Q: The target is a Regulator of ribonuclease activity B domain-containing protein, or one domain of it: MDLEDTRNLFANLRENTDWDINGPLLWGYFFVHSSAEPLQALADHLQAQGYSFVELFEQEPEEGGAPFHVLHVERVEIHDEASLDRRNQAFAALAAEKGVEDYDGMDVGPAPALQ

The starting minibinder is: MRRIIITFVFRVKDLRERRRIMREYRALARELRRRGIRARVGYAYIFRRNGEYIYIINLYIYR

Here is the predicted structure of the unmutated complex.
């Protein structure tokens, strides 16, 4: 996800929500690898950094595909367009450093304290 | 490079239900890539409206 995508996300949040979009939101992050071990190591690292572990699961392949694994972590954070773009770059670099094939993006929702 | 953005909109009862939907769309994007189509899940977000959650997922197709 590049800076233009980040700008578009924040524009859509402003248009579609009544949140304080520069306040705390629930940010989820996704990593993908062909086996679970590098993802578990990455999960341990991220949990030590204060991220919540959501799940590490094997994705069922479509016809004839090889299985792969997805790590989902989340954290309540404050971002703007620049800080999110930096986080996406940092997580792509972290995946490479940890031997994880791909940082596969993010989603965002309301902070749990407002639920 | 030109990309096509396909936007999917879902009504869900809670934040947990979005996890299943995201799994399905990441699996779809990976299957498309296995078949030679440059596809990726783009940004996604979930918000509350009128007592329900709306989950928006973008799928990017690159040409």

Where do they meet?

A: The binder's helix lies across the target's sheet, near F30, F57, F68 and the acidic D102 and D104. The binder's second strand pairs with the target's backbone at V108, and its side chains reach the target helix carrying L9, N12, L13 and N16. All structures and outcomes here are computed predictions, unverified by measurement.

Q: The starting design is our reference. Does mutating R to I at position 30 and I to L at position 46 sacrifice binding strength?

A: No, predicted strength improves, and this design becomes the reference. On the binder's helix, I30 keeps arginine's contact with target F68 and adds V32, plausibly suiting that nonpolar patch. On the strand, L46 keeps the backbone hydrogen bond to target V108. This design alone cannot separate their contributions.

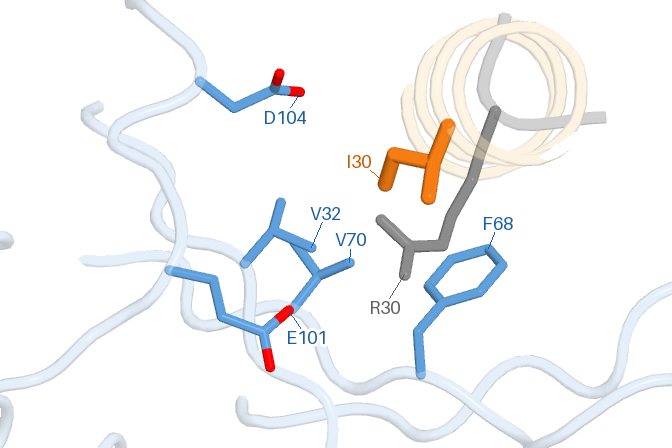
R to I at position 30 near target V32, F68 and V70, with the old side chain gray, the new one orange and target residues blue. These views use one predicted model apiece and draw its polar contacts as dashes; only those that persist from model to model count as bonds in the text.

Q: What verdict would you give Y to Q at position 45?

A: Unfavourable; predicted binding goes down. The strand's tyrosine rests against target L9, N12, L13 and V108 and hydrogen-bonds to N16. Glutamine keeps only L13, suggesting that this surface needs the ring's breadth.

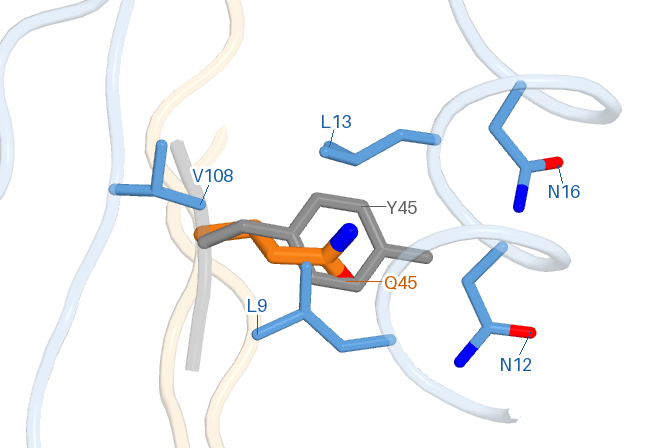
Y to Q at position 45, with target L9, N12, L13, N16 and V108.

Q: What happens to binding with R to L at position 33 and R to I at position 34?

A: It likely goes down sharply. On the helix, position 33 loses its salt bridges to target D102 and D104, while position 34 trades target F68 and a hydrogen bond to A66's backbone for contact with P61. The lost charge pairing is a plausible cause, though either mutation could contribute.

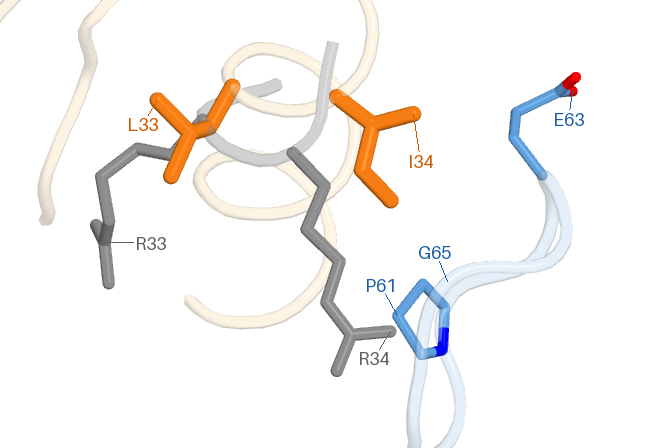
R to L at position 33 and R to I at position 34 near target P61, E63 and G65, with the old binder overlaid on the new pose.

Q: Where does F to G at position 47 stand relative to the reference?

A: Far behind in predicted binding. Phenylalanine lies against target N16, T17 and W19. With glycine, the binder cannot be placed reliably, so its contacts are unknown. Glycine both removes the side chain and frees the backbone, which may unsettle the strand.

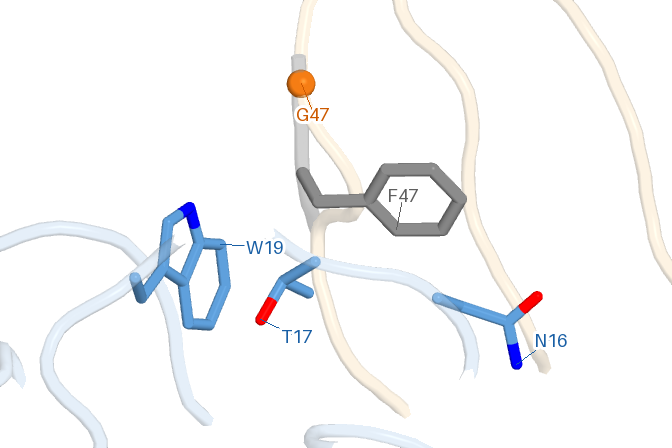
F to G at position 47, with target N16, T17 and W19.

Q: Does F to A at position 47 sacrifice binding strength?

A: No, predicted strength is roughly preserved, and the reference keeps F47. Alanine only grazes target N16, T17 and W19, while binder Y45 gains target T17 and binder L46 gains target P110. The ring seems dispensable, which points to flexibility as glycine's problem.

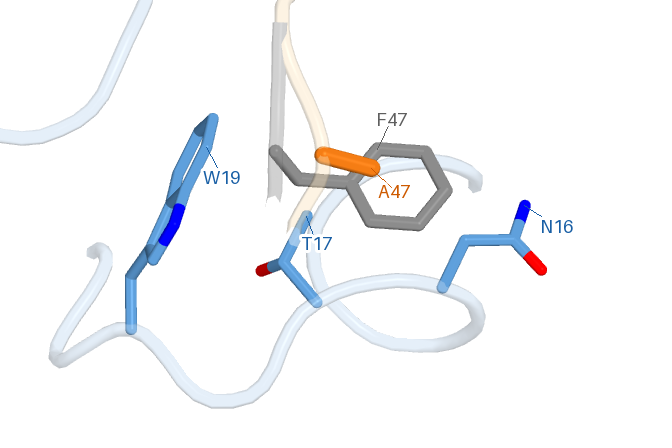
F to A at position 47, with target N16, T17 and W19.

Q: What is your verdict on R to A at position 18?

A: Favourable; predicted binding goes up, making this the reference. This helix position gives up a salt bridge to target D107, but neighbouring binder R19 shifts from target E55 to V54 and pairs with E74. That rearrangement may outweigh the loss.

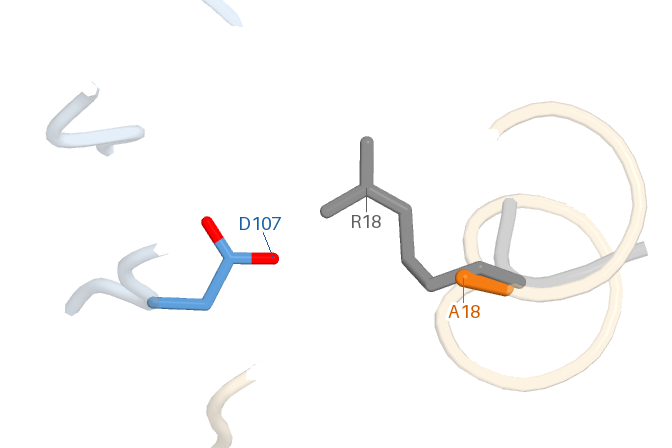
R to A at position 18, with target D107.

Q: What happens with R to M at position 34?

A: Binding likely stays put, and so does the reference. Methionine drops arginine's hydrogen bonds to the target backbone at A66 and P67, keeps F68 and adds P61. This tolerance hints that position 33 drives the earlier paired loss, although methionine is not isoleucine.

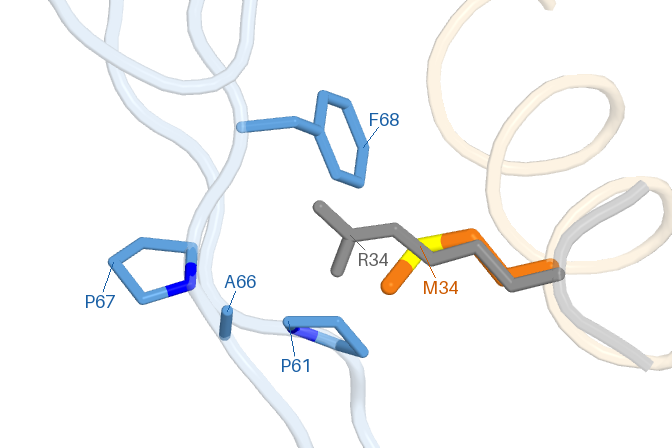
R to M at position 34, with target P61, A66, P67 and F68.

Q: Where does I to R at position 30 stand?

A: Far behind the reference in predicted binding. Restoring arginine keeps target F68 but loses V32, and binder A27 also leaves target F68. This isolates position 30 and supports the idea that the patch prefers a nonpolar partner.

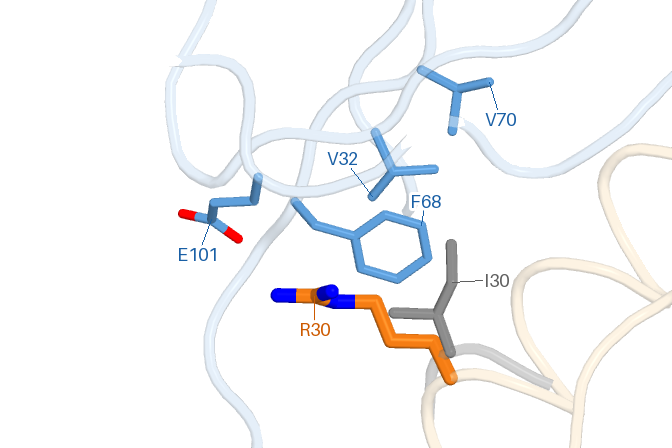
I to R at position 30, with target V32, F68 and V70.

Q: Does R to K at position 33 sacrifice binding strength?

A: Yes, much predicted strength is sacrificed. Lysine still forms salt bridges with target D102 and D104, so these contacts don't explain the drop. Arginine's broad, flat charged group may fit them better. Elsewhere, binder R35 loses target E63, and binder R26 its hydrogen bond to target M106.

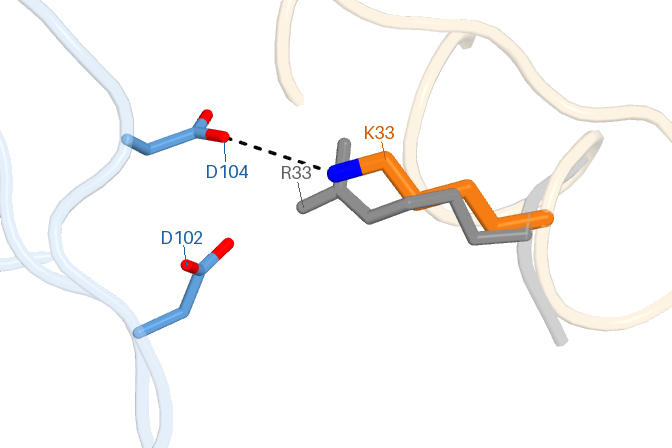
R to K at position 33, with target D102 and D104.

Q: What verdict would you give R to K at position 26 with Y to P at position 43?

A: Unfavourable; modelled binding goes down. On the helix, lysine keeps target F30 and D104 and adds V70, but loses the hydrogen bond to M106's backbone. On the strand, proline keeps target M1 and L9 but loses N8 and the hydrogen bond to N12. Either mutation could be responsible.

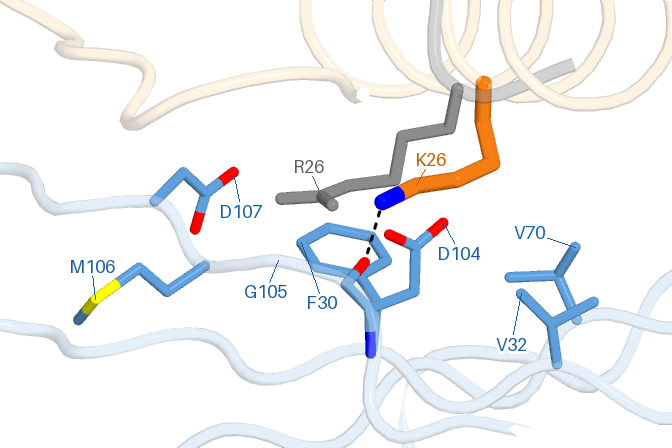
R to K at position 26, with target F30, V70, D104 and M106.

Q: What happens with R to K at position 33 plus Y to R at position 45?

A: Binding likely falls steeply, and no dependable arrangement of the complex emerges. K33 is already costly alone, and R45 would bring a charge to target L9, L13 and V108, where tyrosine sits. Its own share is unknown.

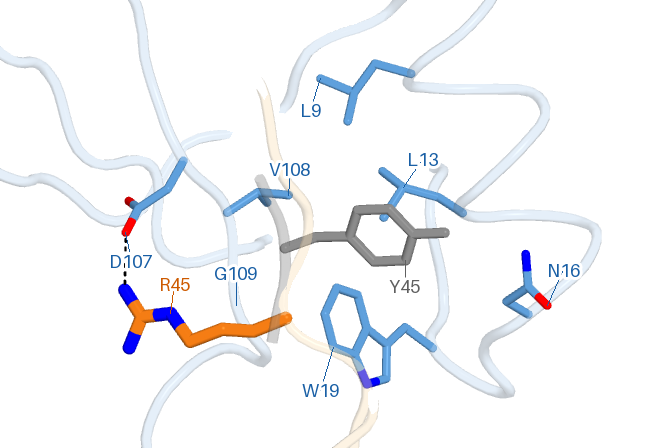
Y to R at position 45, with target L9, L13, N16 and V108.

Q: Where does R to W at position 26 stand?

A: Far behind the reference, by prediction. Tryptophan still meets target F30 and hydrogen-bonds to D104, but loses the salt bridge to D104 and the bonds to the D104 and M106 backbone. Added contact around target G105 apparently cannot replace the charge.

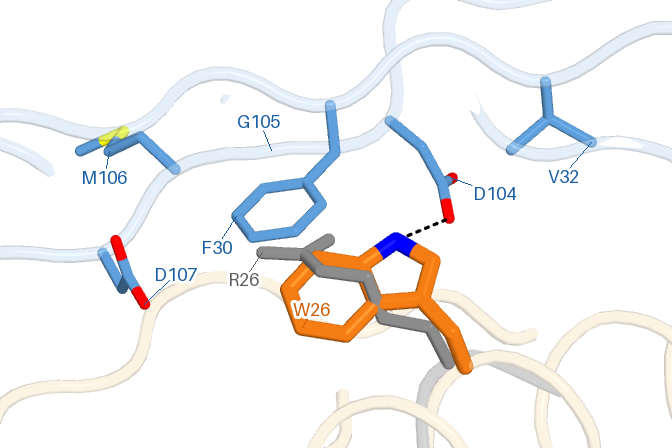
R to W at position 26, with target F30, D104, G105 and M106.

Q: Does A to R at position 27 with R to I at position 40 sacrifice binding strength?

A: Yes, the predicted sacrifice is large. On the helix, R27 keeps target Q59 and F68 and adds a salt bridge to E62. In the loop, I40 touches target M1 but loses the salt bridges to D102 and D104. That loss may dominate, though the mutations aren't separated here.

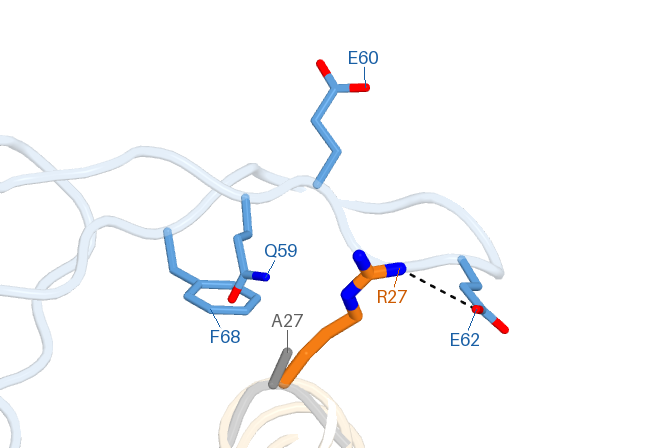
A to R at position 27, with target Q59, E62 and F68.

Q: What is your verdict on L to A at position 46?

A: Strongly unfavourable; computed binding drops a long way. The backbone bond to target V108 survives, while binder Y55 loses its hydrogen bond to target D107. The contacts explain little of so large a drop; a bulkier side chain may support the binder's own structure.

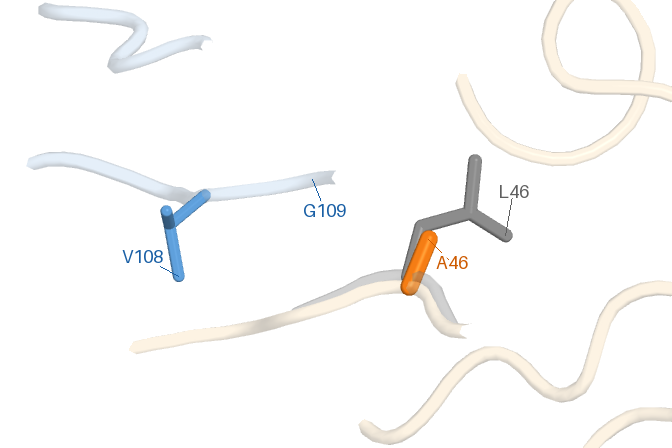
L to A at position 46, with target V108 and G109.

Q: What happens with R to Y at position 40?

A: Binding likely goes down sharply. The salt bridges to target D102 and D104 give way to a faint touch on D104. Together with the isoleucine design, this suggests the loop needs a positive charge here.

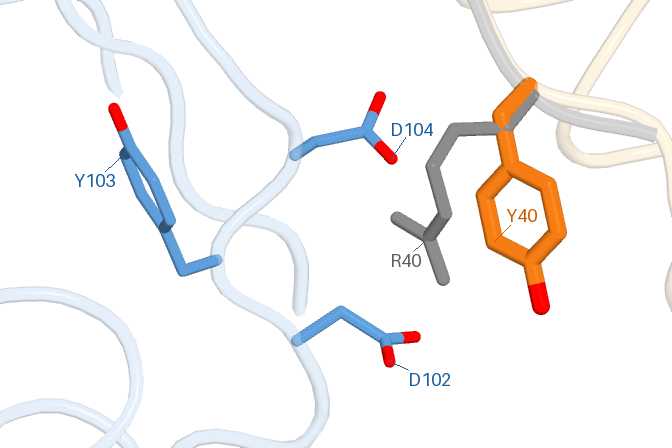
R to Y at position 40, with target D102, Y103 and D104.

Q: Where does R to M at position 19 stand?

A: Behind the reference in expected binding. Arginine lies against target V54 and H72 and pairs with E74, whereas methionine only brushes V54, E55 and H72. The charge probably holds this side chain in place.

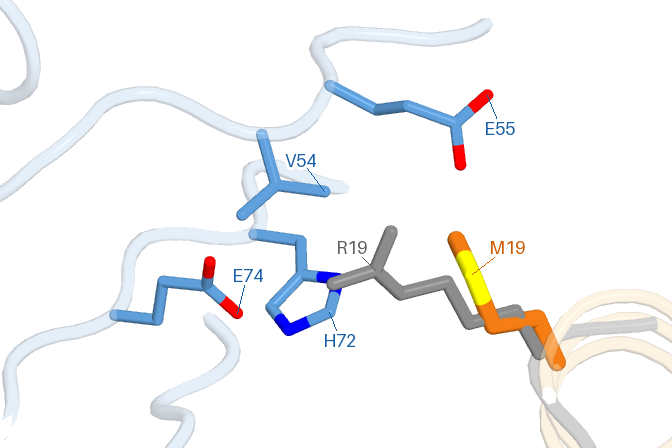
R to M at position 19, with target V54, E55, H72 and E74.

Q: Does G to P at position 42 sacrifice binding strength?

A: No, predicted strength improves, and this becomes the reference. Glycine, in the loop just before the second strand, scarcely reaches target M1. Proline settles against it and gains a backbone hydrogen bond with target M106, perhaps by stiffening the loop in a shape suited to pairing. Binder R3 also gains target D2 and E4. Binder R26 loses its bond to target M106, so that bond seems nonessential.

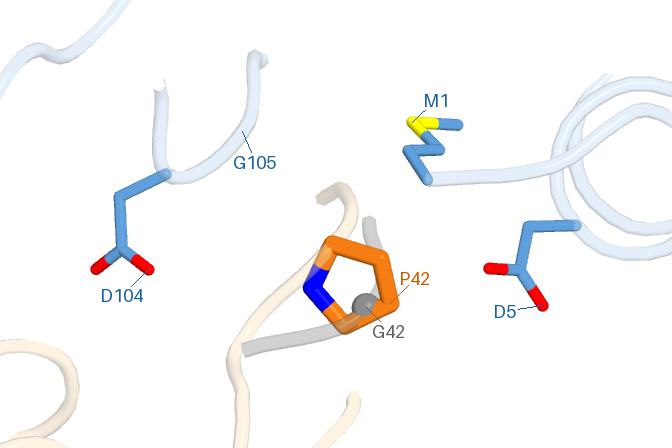
G to P at position 42, with target M1, D5, D104 and G105.

Q: Which design is best overall?

A: That last one, predicted to bind far better than the start. It carries R to A at position 18, R to I at position 30, G to P at position 42 and I to L at position 46.

Its sequence is: MRRIIITFVFRVKDLREARRIMREYRALAIELRRRGIRARVPYAYLFRRNGEYIYIINLYIYR

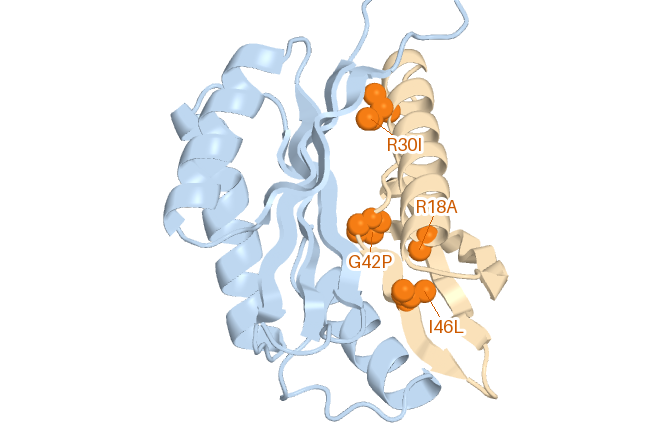
The final complex, with the target pale blue, the binder pale orange and side chains that differ from the start as orange spheres.

Q: What does this target want from a binder?

A: The predictions favor arginines at binder positions 26, 33 and 40, facing the target's acidic patch at D102 and D104. Along the helix, they also favor nonpolar isoleucine at 30 against target V32 and F68, and arginine at 19 for target E74, with alanine beside it at 18.

They favor a strand paired with the target's backbone at M106 and V108, entered through proline at 42, with tyrosine at 45 against the target's helix and a bulky aliphatic residue such as leucine at 46. Tyrosine at 43 may help too, though its effect is not isolated. Position 34 tolerates methionine, and 47 tolerates alanine.

They argue against removing the charge at binder positions 19, 26 or 40, and against even lysine at 33. The other choices they disfavor are arginine at 30, glutamine at 45, alanine at 46 and glycine at 47.